Client: Which part of the target does this nanobody cover?

Consultant: A mostly helical patch, with adjoining loops, on a homocysteine S-methyltransferase family protein from Bacteroidales. The structures are models, so every effect on binding is a prediction and not a measurement.

Client: These are the starting sequences, each numbered sequentially along its chain, with no antibody numbering scheme.

Target: MYIGGLMGCKGDAYTSERALNQEEAIAFHSWQASLFKSVGVDFLYAGIMPVLSEAIGMAVAMSDTDIPYIISFTIQRNGKLIDGHTINDAIYYIDNHVSNKPVCYMTNCVHPDIVYEALSHKFNQTQMVKNRFWGIQANTSRLSYKELDGAKNLRISSAVDLGKAILRLKSDYHLKIFGGCCGTDSRHMEEIAGISKVV

Nanobody: QVQLVESGGGLVQAGGSLRLSCAASGFTFSSYRMWWYRQAPGKEREWVAAISSSGTKKWYADSVKGRFTISRDNAKNTVYLQMNSLKPEDTAVYYCNVLVESRSRKISEYWGQGTQVTVSA

Modelled complex:
């Protein structure tokens, strides 16, 4: 079993308005990354990175620890982070501007159908994205999550539909890492776990 | 407009030294990390060294540790690469690089035109 240190952006993960610039992000995140190093975690995970400037600073902070780490983005249907950078560009800039590259890139708290559409854009259909973008921690909010409570059969179907969407990602984009995030319940996690067992 | 202009390249014998300079303009130089890269003929561009905005933290590729020193002068908007104990495998075009946040909050990467370093056996 591996033990990870979870870190997140300073501000709102779904807006660029108060996102840290590169130097602010290094300063803000280095303290916590250093603390996780001192307690001996096996890896670091930066969740819900909404903008590239903060993700770069986070990656620099994590790279300086020499601990393996993962950068996970907030991703939109249009194939871009909140600030408008493509997944491909974000990976390119981080991988080429740190002394130790992340193990991989992921996305979290996003619906798999959104990720499928995001990866379908030509600017993300690159060898770099195929090699470096490995997974998802799925969210149900984009499937009209607020409407799920009014439909008993829809709740069961939504969990099955989430599993189908993840399976499509695994099949078509060869993702390796699957999990749940905010808004998933035990039914969703059962479907995700079943996919992880299917090779 | 962001501009990076490298200088100080040339021909030098193995064991020799060169000092590269990169003059920067069009952005708040003291707010950004600066990078040196190099590209040998037929090879991919590779990272060489980096320096923090204040100059207090420095990073080096393993292939150049102990031989190269990066520095900066924020008053002159200039980053330097002191290259000592040069080897034929250091032969490349050397580029400085910066990731600048534009007014629209997007990151943009800027490269200089490069300066040729040739190390003869």
């Amino acid at each position: 079993m591996y033990i990870g240190g979870l870190m997140g952006c300073k501000g709102d993960a779904y807006t660029s308005e108060r996102a840290l610039n590169q130097e602010e992000a290094i300063a803000f995140h280095s303290w916590q990354a250093s603390l996780f190093k001192s307690v001996g975690v096996d890896f670091l995970y930066a969740g819900i990175m909404p903008v590239l400037s903060e993700a770069i600073g986070m990656a620099v902070a994590m790279s300086d620890t020499d601990i393996p780490y993962i950068i996970s983005f907030t991703i939109q249907r249009n194939g871009k982070l909140i600030d408008g950078h493509t997944i491909n560009d974000a990976i390119y800039y981080i991988d080429n501007h740190v002394s130790n590259k992340p193990v991989c890139y992921m996305t979290n708290c996003v619906h798999p159908d959104i990720v499928y559409e995001a990866l379908s854009h030509k600017f993300n259909q690159t060898q770099m994205v195929k090699n470096r973008f490995w997974g998802i921690q799925a969210n149900t909010s984009r499937l009209s999550y607020k409407e799920l409570d009014g439909a008993k059969n829809l709740r069961i179907s939504s969990a099955v539909d989430l599993g189908k969407a993840i399976l499509r990602l695994k099949s078509d984009y060869h993702l390796k890492i699957f999990g749940g995030c905010c808004g998933t319940d035990s039914r969703h996690m059962e479907e995700i776990a079943g996919i992880s067992k299917v090779v | 407009q962001v501009q990076l202009v490298e200088s100080g390249g040339g021909l030098v014998q193995a064991g020799g030294s060169l000092r590269l300079s990169c003059a920067a303009s069009g952005f708040t130089f003291s707010s950004y990390r600066m990078w040196w890269y190099r590209q040998a003929p037929g090879k991919e561009r590779e990272w060489v060294a980096a320096i923090s905005s204040s100059g207090t933290k420095k990073w080096y590729a393993d292939s150049v540790k102990g031989r190269f020193t990066i520095s900066r002068d924020n008053a002159k908007n200039t980053v330097y690469l002191q290259m000592n104990s040069l080897k034929p495998e250091d032969t490349a075009v050397y580029y400085c690089n910066v990731l600048v946040e534009s007014r629209s909050r997007k990151i943009s990467e800027y490269w200089g035109q490069g300066t040729q370093v040739t190390v003869s056996a």

The first round is L99S in CDR3. The binder's Leu99 rests against target Tyr93 and His97, and its backbone hydrogen-bonds to Gln22. What happens?

Consultant: The substitution is predicted to impair binding severely. The variant has no reliable docked position, so its contacts are unknown. Serine probably lacks the nonpolar bulk to cover those target rings.

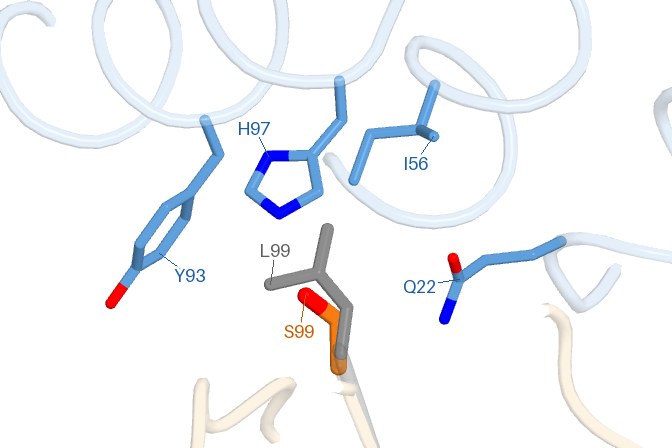
L99S is shown with the variant laid onto the earlier design's pose, the old side chain in gray, the new one in orange, and target Gln22, Ile56, Tyr93 and His97 in blue. Only one of the repeated predictions is pictured each time, with dashes for its possible hydrogen bonds; the text follows the consensus of the predictions, so the two can differ.

Client: What about R33I in CDR1, where the binder's arginine lies against target Val60?

Consultant: The modelled interface improves, and this becomes the parent sequence. Ile33 packs against target Glu23. The binder's Trp59 now covers Val60 and its Ser53 adds a backbone hydrogen bond to Glu23, though its Ile107 loses touch with target Gln22. A compact hydrophobic residue may fit here better than a long, charged one, letting its neighbours settle.

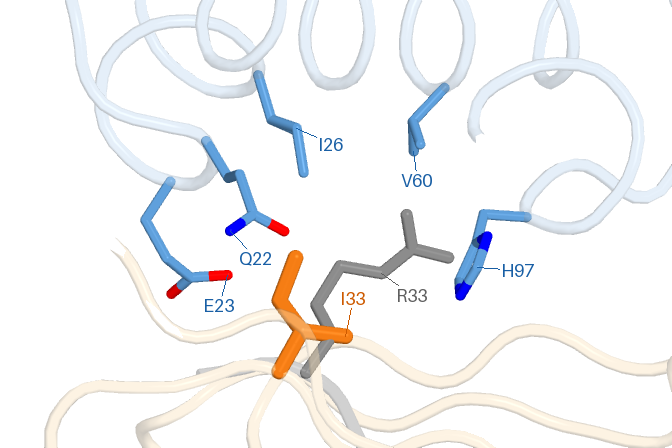
R33I is shown with target Gln22, Glu23, Ile26, Val60 and His97.

Client: Next is K106R in CDR3. The binder's lysine leans on target His85.

Consultant: Predicted binding is about the same, so the parent sequence keeps lysine. Arginine still meets His85, and also lies against target Asp83 and Gly84, hydrogen-bonding to their backbones. Those bonds may merely replace ones the loop makes with water.

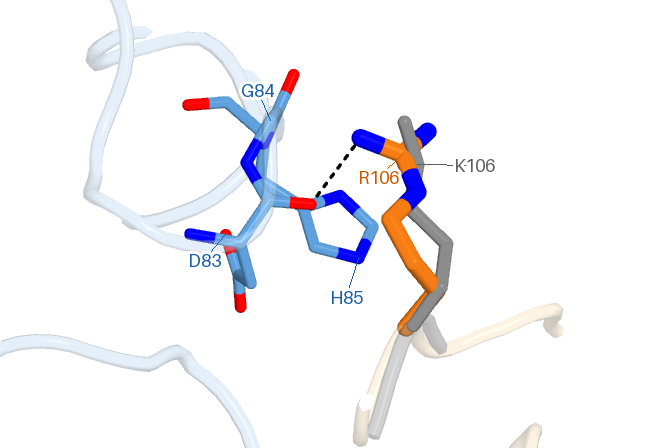
K106R is shown with target Asp83, Gly84 and His85.

Client: And S53H in CDR2? The binder's Ser53 sits against target Glu23, hydrogen-bonding through both its side chain and its backbone.

Consultant: The modelled interface deteriorates sharply, and serine stays. Histidine touches Glu23 but makes neither bond. The binder's Ile33 shifts from Glu23 to target Ile26, and its Glu101 stops hydrogen-bonding to target Gln22. New bonds from binder Glu101 to target Ser53 and from binder Lys106 to the Gly84 backbone do not compensate. The ring is probably too large for a spot where a small hydroxyl meets the carboxylate.

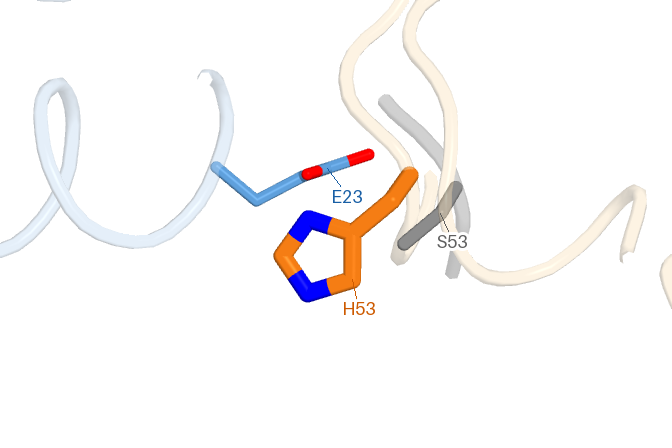
S53H is shown with target Glu23.

Client: Next door is S52K. The binder's Ser52 only grazes target Glu23.

Consultant: There is no real change in predicted binding, and the substitution is not kept. Lysine packs against Glu23 without forming a salt bridge. Any benefit from the contact may be offset by the cost of confining a flexible, charged chain.

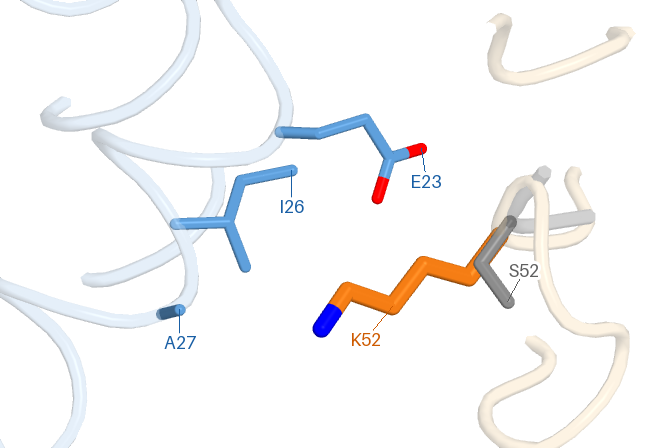
S52K is shown with target Glu23, Ile26 and Ala27.

Client: How does I107F fare? In CDR3, Ile107 nestles against the target's Leu52, Ser53 and Tyr93, with a backbone hydrogen bond to His85.

Consultant: That variant is predicted to bind far worse and is dropped. Phenylalanine keeps the backbone bond and the contacts with target Leu52 and Ser53, and reaches Gln22, Ile56 and His85, but leaves Tyr93. Meanwhile the binder's Glu101 loses its hold on Gln22. The ring likely crowds the site and displaces another part of the loop.

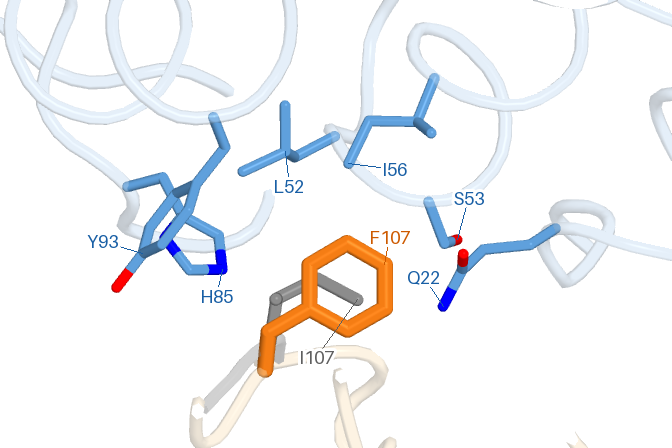
I107F is shown with target Gln22, Leu52, Ser53, Ile56, His85 and Tyr93.

Client: Then comes I33Y, replacing the binder's isoleucine that lies against target Glu23.

Consultant: It is predicted to impair binding greatly, so isoleucine remains. No dependable arrangement of the complex emerges. My inference is that a broad, rigid ring cannot fit where the branched side chain does.

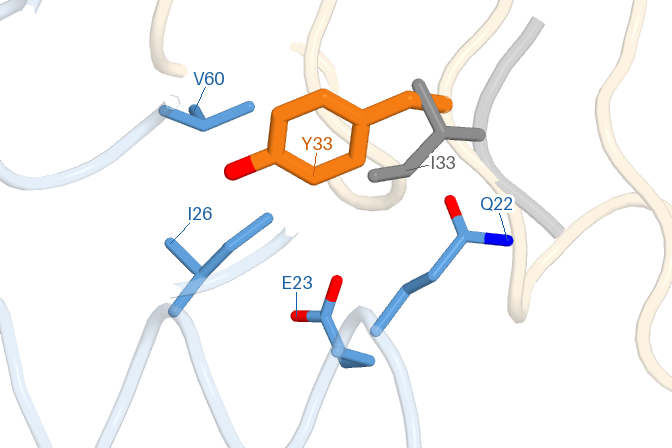
I33Y is shown with target Gln22, Glu23, Ile26 and Val60.

Client: What about K57S in CDR2? The binder's Lys57 forms a salt bridge with target Asp64 in the starting model, but in the current parent sequence it just brushes target Ser30.

Consultant: The modelled interface deteriorates, and lysine is retained. Serine makes no consistent contact with the target, and the binder's Ile107 comes away from target Tyr93. Losing so faint a touch hardly explains the result, though lysine may offer an attraction to Asp64 that not every model captures.

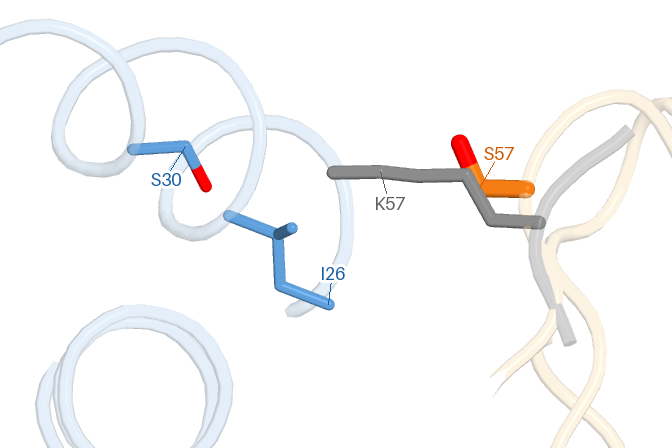
K57S is shown with target Ile26 and Ser30.

Client: This round is S52A, again at the binder serine that skims target Glu23.

Consultant: Predicted binding holds level, and the parent sequence is unchanged. Alanine makes the same marginal contact, which suggests that the serine hydroxyl contributes little here.

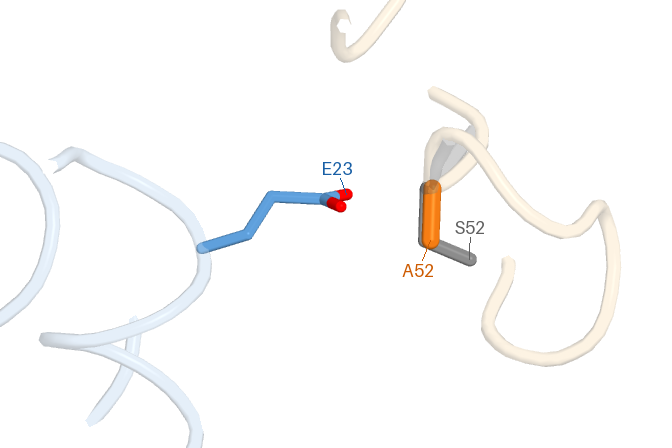
S52A is shown with target Glu23.

Client: And E101R in CDR3? The binder's Glu101 lies against the target's Asn21, Gln22 and Ser53, and hydrogen-bonds to both the backbone and side chain of Gln22.

Consultant: The charge reversal is predicted to impair binding heavily and is discarded. The models give no trustworthy placement for this variant. Glutamate can accept hydrogen bonds from amide groups, whereas arginine's side chain is a donor and is longer, so it probably cannot reproduce that attachment.

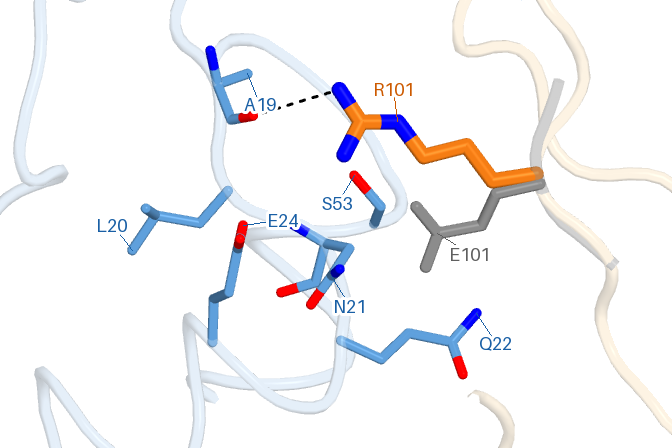
E101R is shown with target Ala19, Leu20, Asn21, Gln22, Glu24 and Ser53.

Client: What does S52L do to that glancing contact between binder Ser52 and target Glu23?

Consultant: It is predicted to improve binding, and joins R33I in the parent sequence. Leucine packs against Glu23, plausibly along the nonpolar stem of the glutamate. Alanine is presumably too short to do this, and lysine reaches but brings a charge that is costly to shield from water.

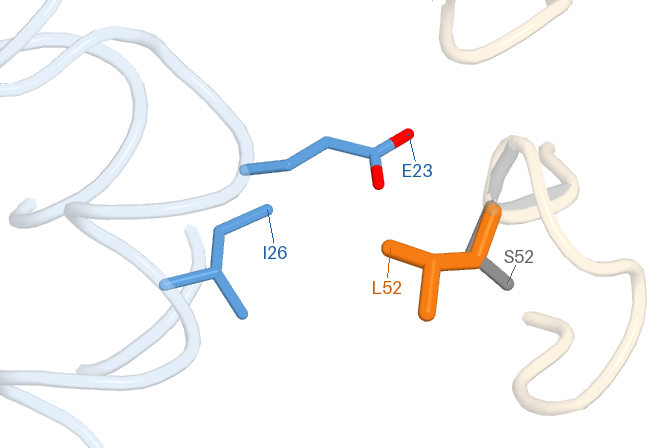
S52L is shown with target Glu23 and Ile26.

Client: Now L52I, exchanging the binder's new leucine against target Glu23 for its isomer.

Consultant: The modelled interface is about as good as before, so leucine stays. Isoleucine also rests on Glu23. Hydrophobic bulk of this size seems to matter more than where the chain branches.

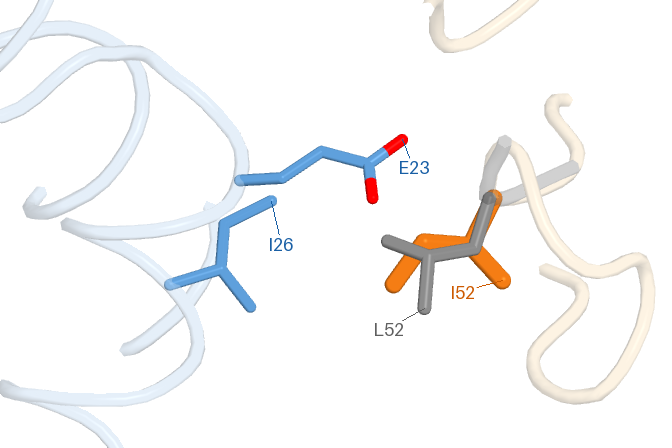
L52I is shown with target Glu23 and Ile26.

Client: What about L99F? The binder's Leu99 still covers target Tyr93 and His97, with its backbone bonded to Gln22.

Consultant: The variant is predicted to bind much worse and is set aside. Phenylalanine touches Tyr93 and His97 as well as target Gln22 and Ile56, but the backbone hydrogen bond disappears, and binder Lys106 leaves target His85. The larger ring may push CDR3 out of position, so touching more residues brings no gain.

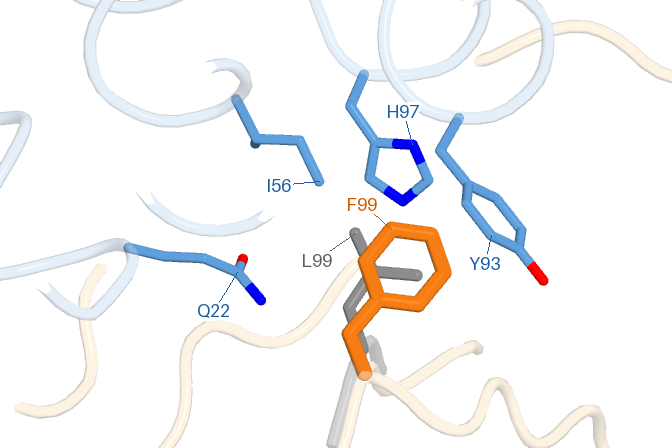
L99F is shown with target Gln22, Ile56, Tyr93 and His97.

Client: Next is I33S, at the binder isoleucine packed against target Glu23.

Consultant: Here the modelled interface deteriorates markedly, and the parent sequence stands. Serine hydrogen-bonds to Glu23 through its side chain and backbone. The binder's Trp35 gains a bond to the target His97 backbone, its Leu52 reaches Ile26 and its Ser53 presses on Glu23, while its Arg105 leaves target Asn21. These contacts do not readily explain the loss. Taken with arginine and tyrosine, the result suggests a need for medium-sized nonpolar filling that hydrogen bonds cannot replace.

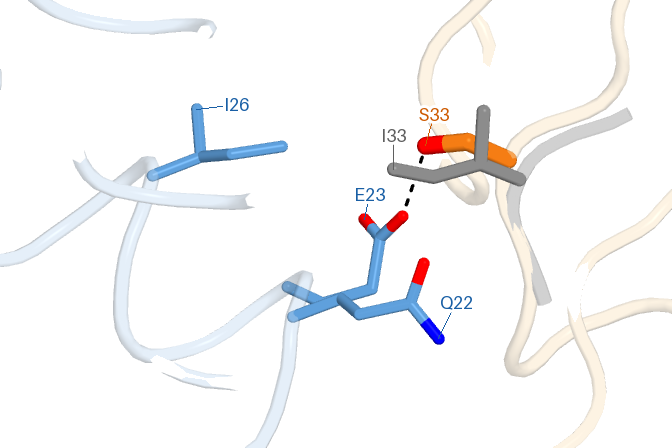
I33S is shown with target Gln22, Glu23 and Ile26.

Client: How about S53K? The binder's Ser53 has its side-chain and backbone hydrogen bonds to target Glu23.

Consultant: Despite the opposite charges, lysine is predicted to bind far worse, and serine is kept. The backbone bond survives and lysine lies against Glu23, but the side-chain bond is gone and no salt bridge replaces it. As with histidine, the larger residue seems unable to put a donor where the short hydroxyl sits.

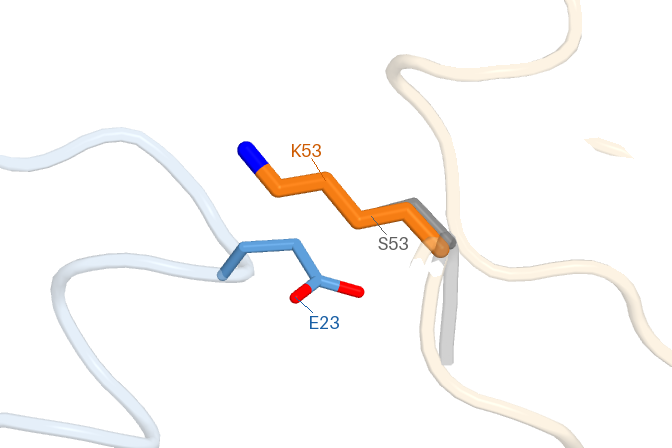
S53K is shown with target Glu23.

Client: And L99N, replacing the binder leucine that contacts target Tyr93 and His97 and bonds through its backbone to Gln22?

Consultant: The substitution is predicted to impair binding substantially, so leucine remains. Asparagine touches and hydrogen-bonds to His97, but loses Tyr93 and the Gln22 bond, and binder Glu101 no longer packs against Gln22. Since asparagine is close to leucine in size, polarity is the likely problem. With serine and phenylalanine, this points to a site selective for both shape and hydrophobicity.

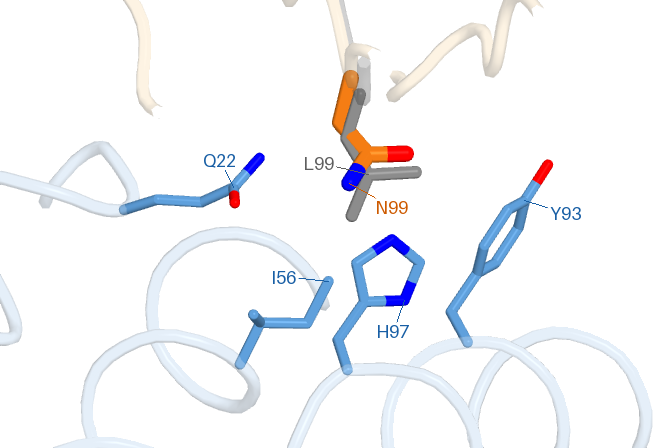
L99N is shown with target Gln22, Ile56, Tyr93 and His97.

Client: Which design comes out best overall?

Consultant: The one carrying R33I/S52L. It is predicted to bind far better than the starting nanobody, and its interface is modelled with confidence.

Its sequence is: QVQLVESGGGLVQAGGSLRLSCAASGFTFSSYIMWWYRQAPGKEREWVAAILSSGTKKWYADSVKGRFTISRDNAKNTVYLQMNSLKPEDTAVYYCNVLVESRSRKISEYWGQGTQVTVSA

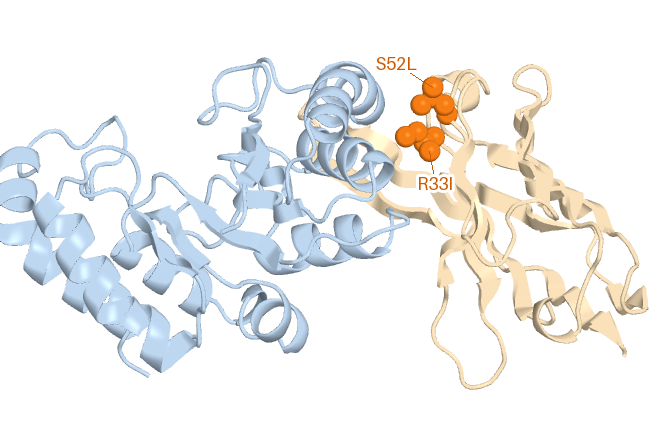
The whole final complex is shown with the target in pale blue, the binder in pale orange, and the side chains changed by R33I/S52L as orange spheres.

Client: So what does this target want from a binder?

Consultant: Around target Glu23, the predictions favor medium-sized aliphatic side chains, isoleucine at binder position 33 and leucine or isoleucine at 52, beside a small hydrogen-bonding serine at 53. In CDR3 they favor Leu99 against target Tyr93 and His97, Ile107 against target Leu52, Ser53 and Tyr93, and Glu101 bonded to target Gln22. Lysine is preferred to serine at binder position 57, where it pairs with target Asp64 in the final model, and position 106 accepts lysine or arginine.

The binder's Trp35, Tyr37 and Asn97 also meet target His97, its Trp47 meets Ser99, its Trp59 meets Val60 and Asp64, its Arg105 meets Ala19 and Asn21, and its Glu109 meets Tyr92 and Tyr93. None of these is varied, so their preferences remain open.

The predictions argue against aromatic rings at binder positions 33, 99 and 107, small polar residues at 33 and 99, larger side chains at 53, and arginine at 101. On this surface they favor a close fit of size and polarity over extra contacts or an opposite charge placed near Glu23.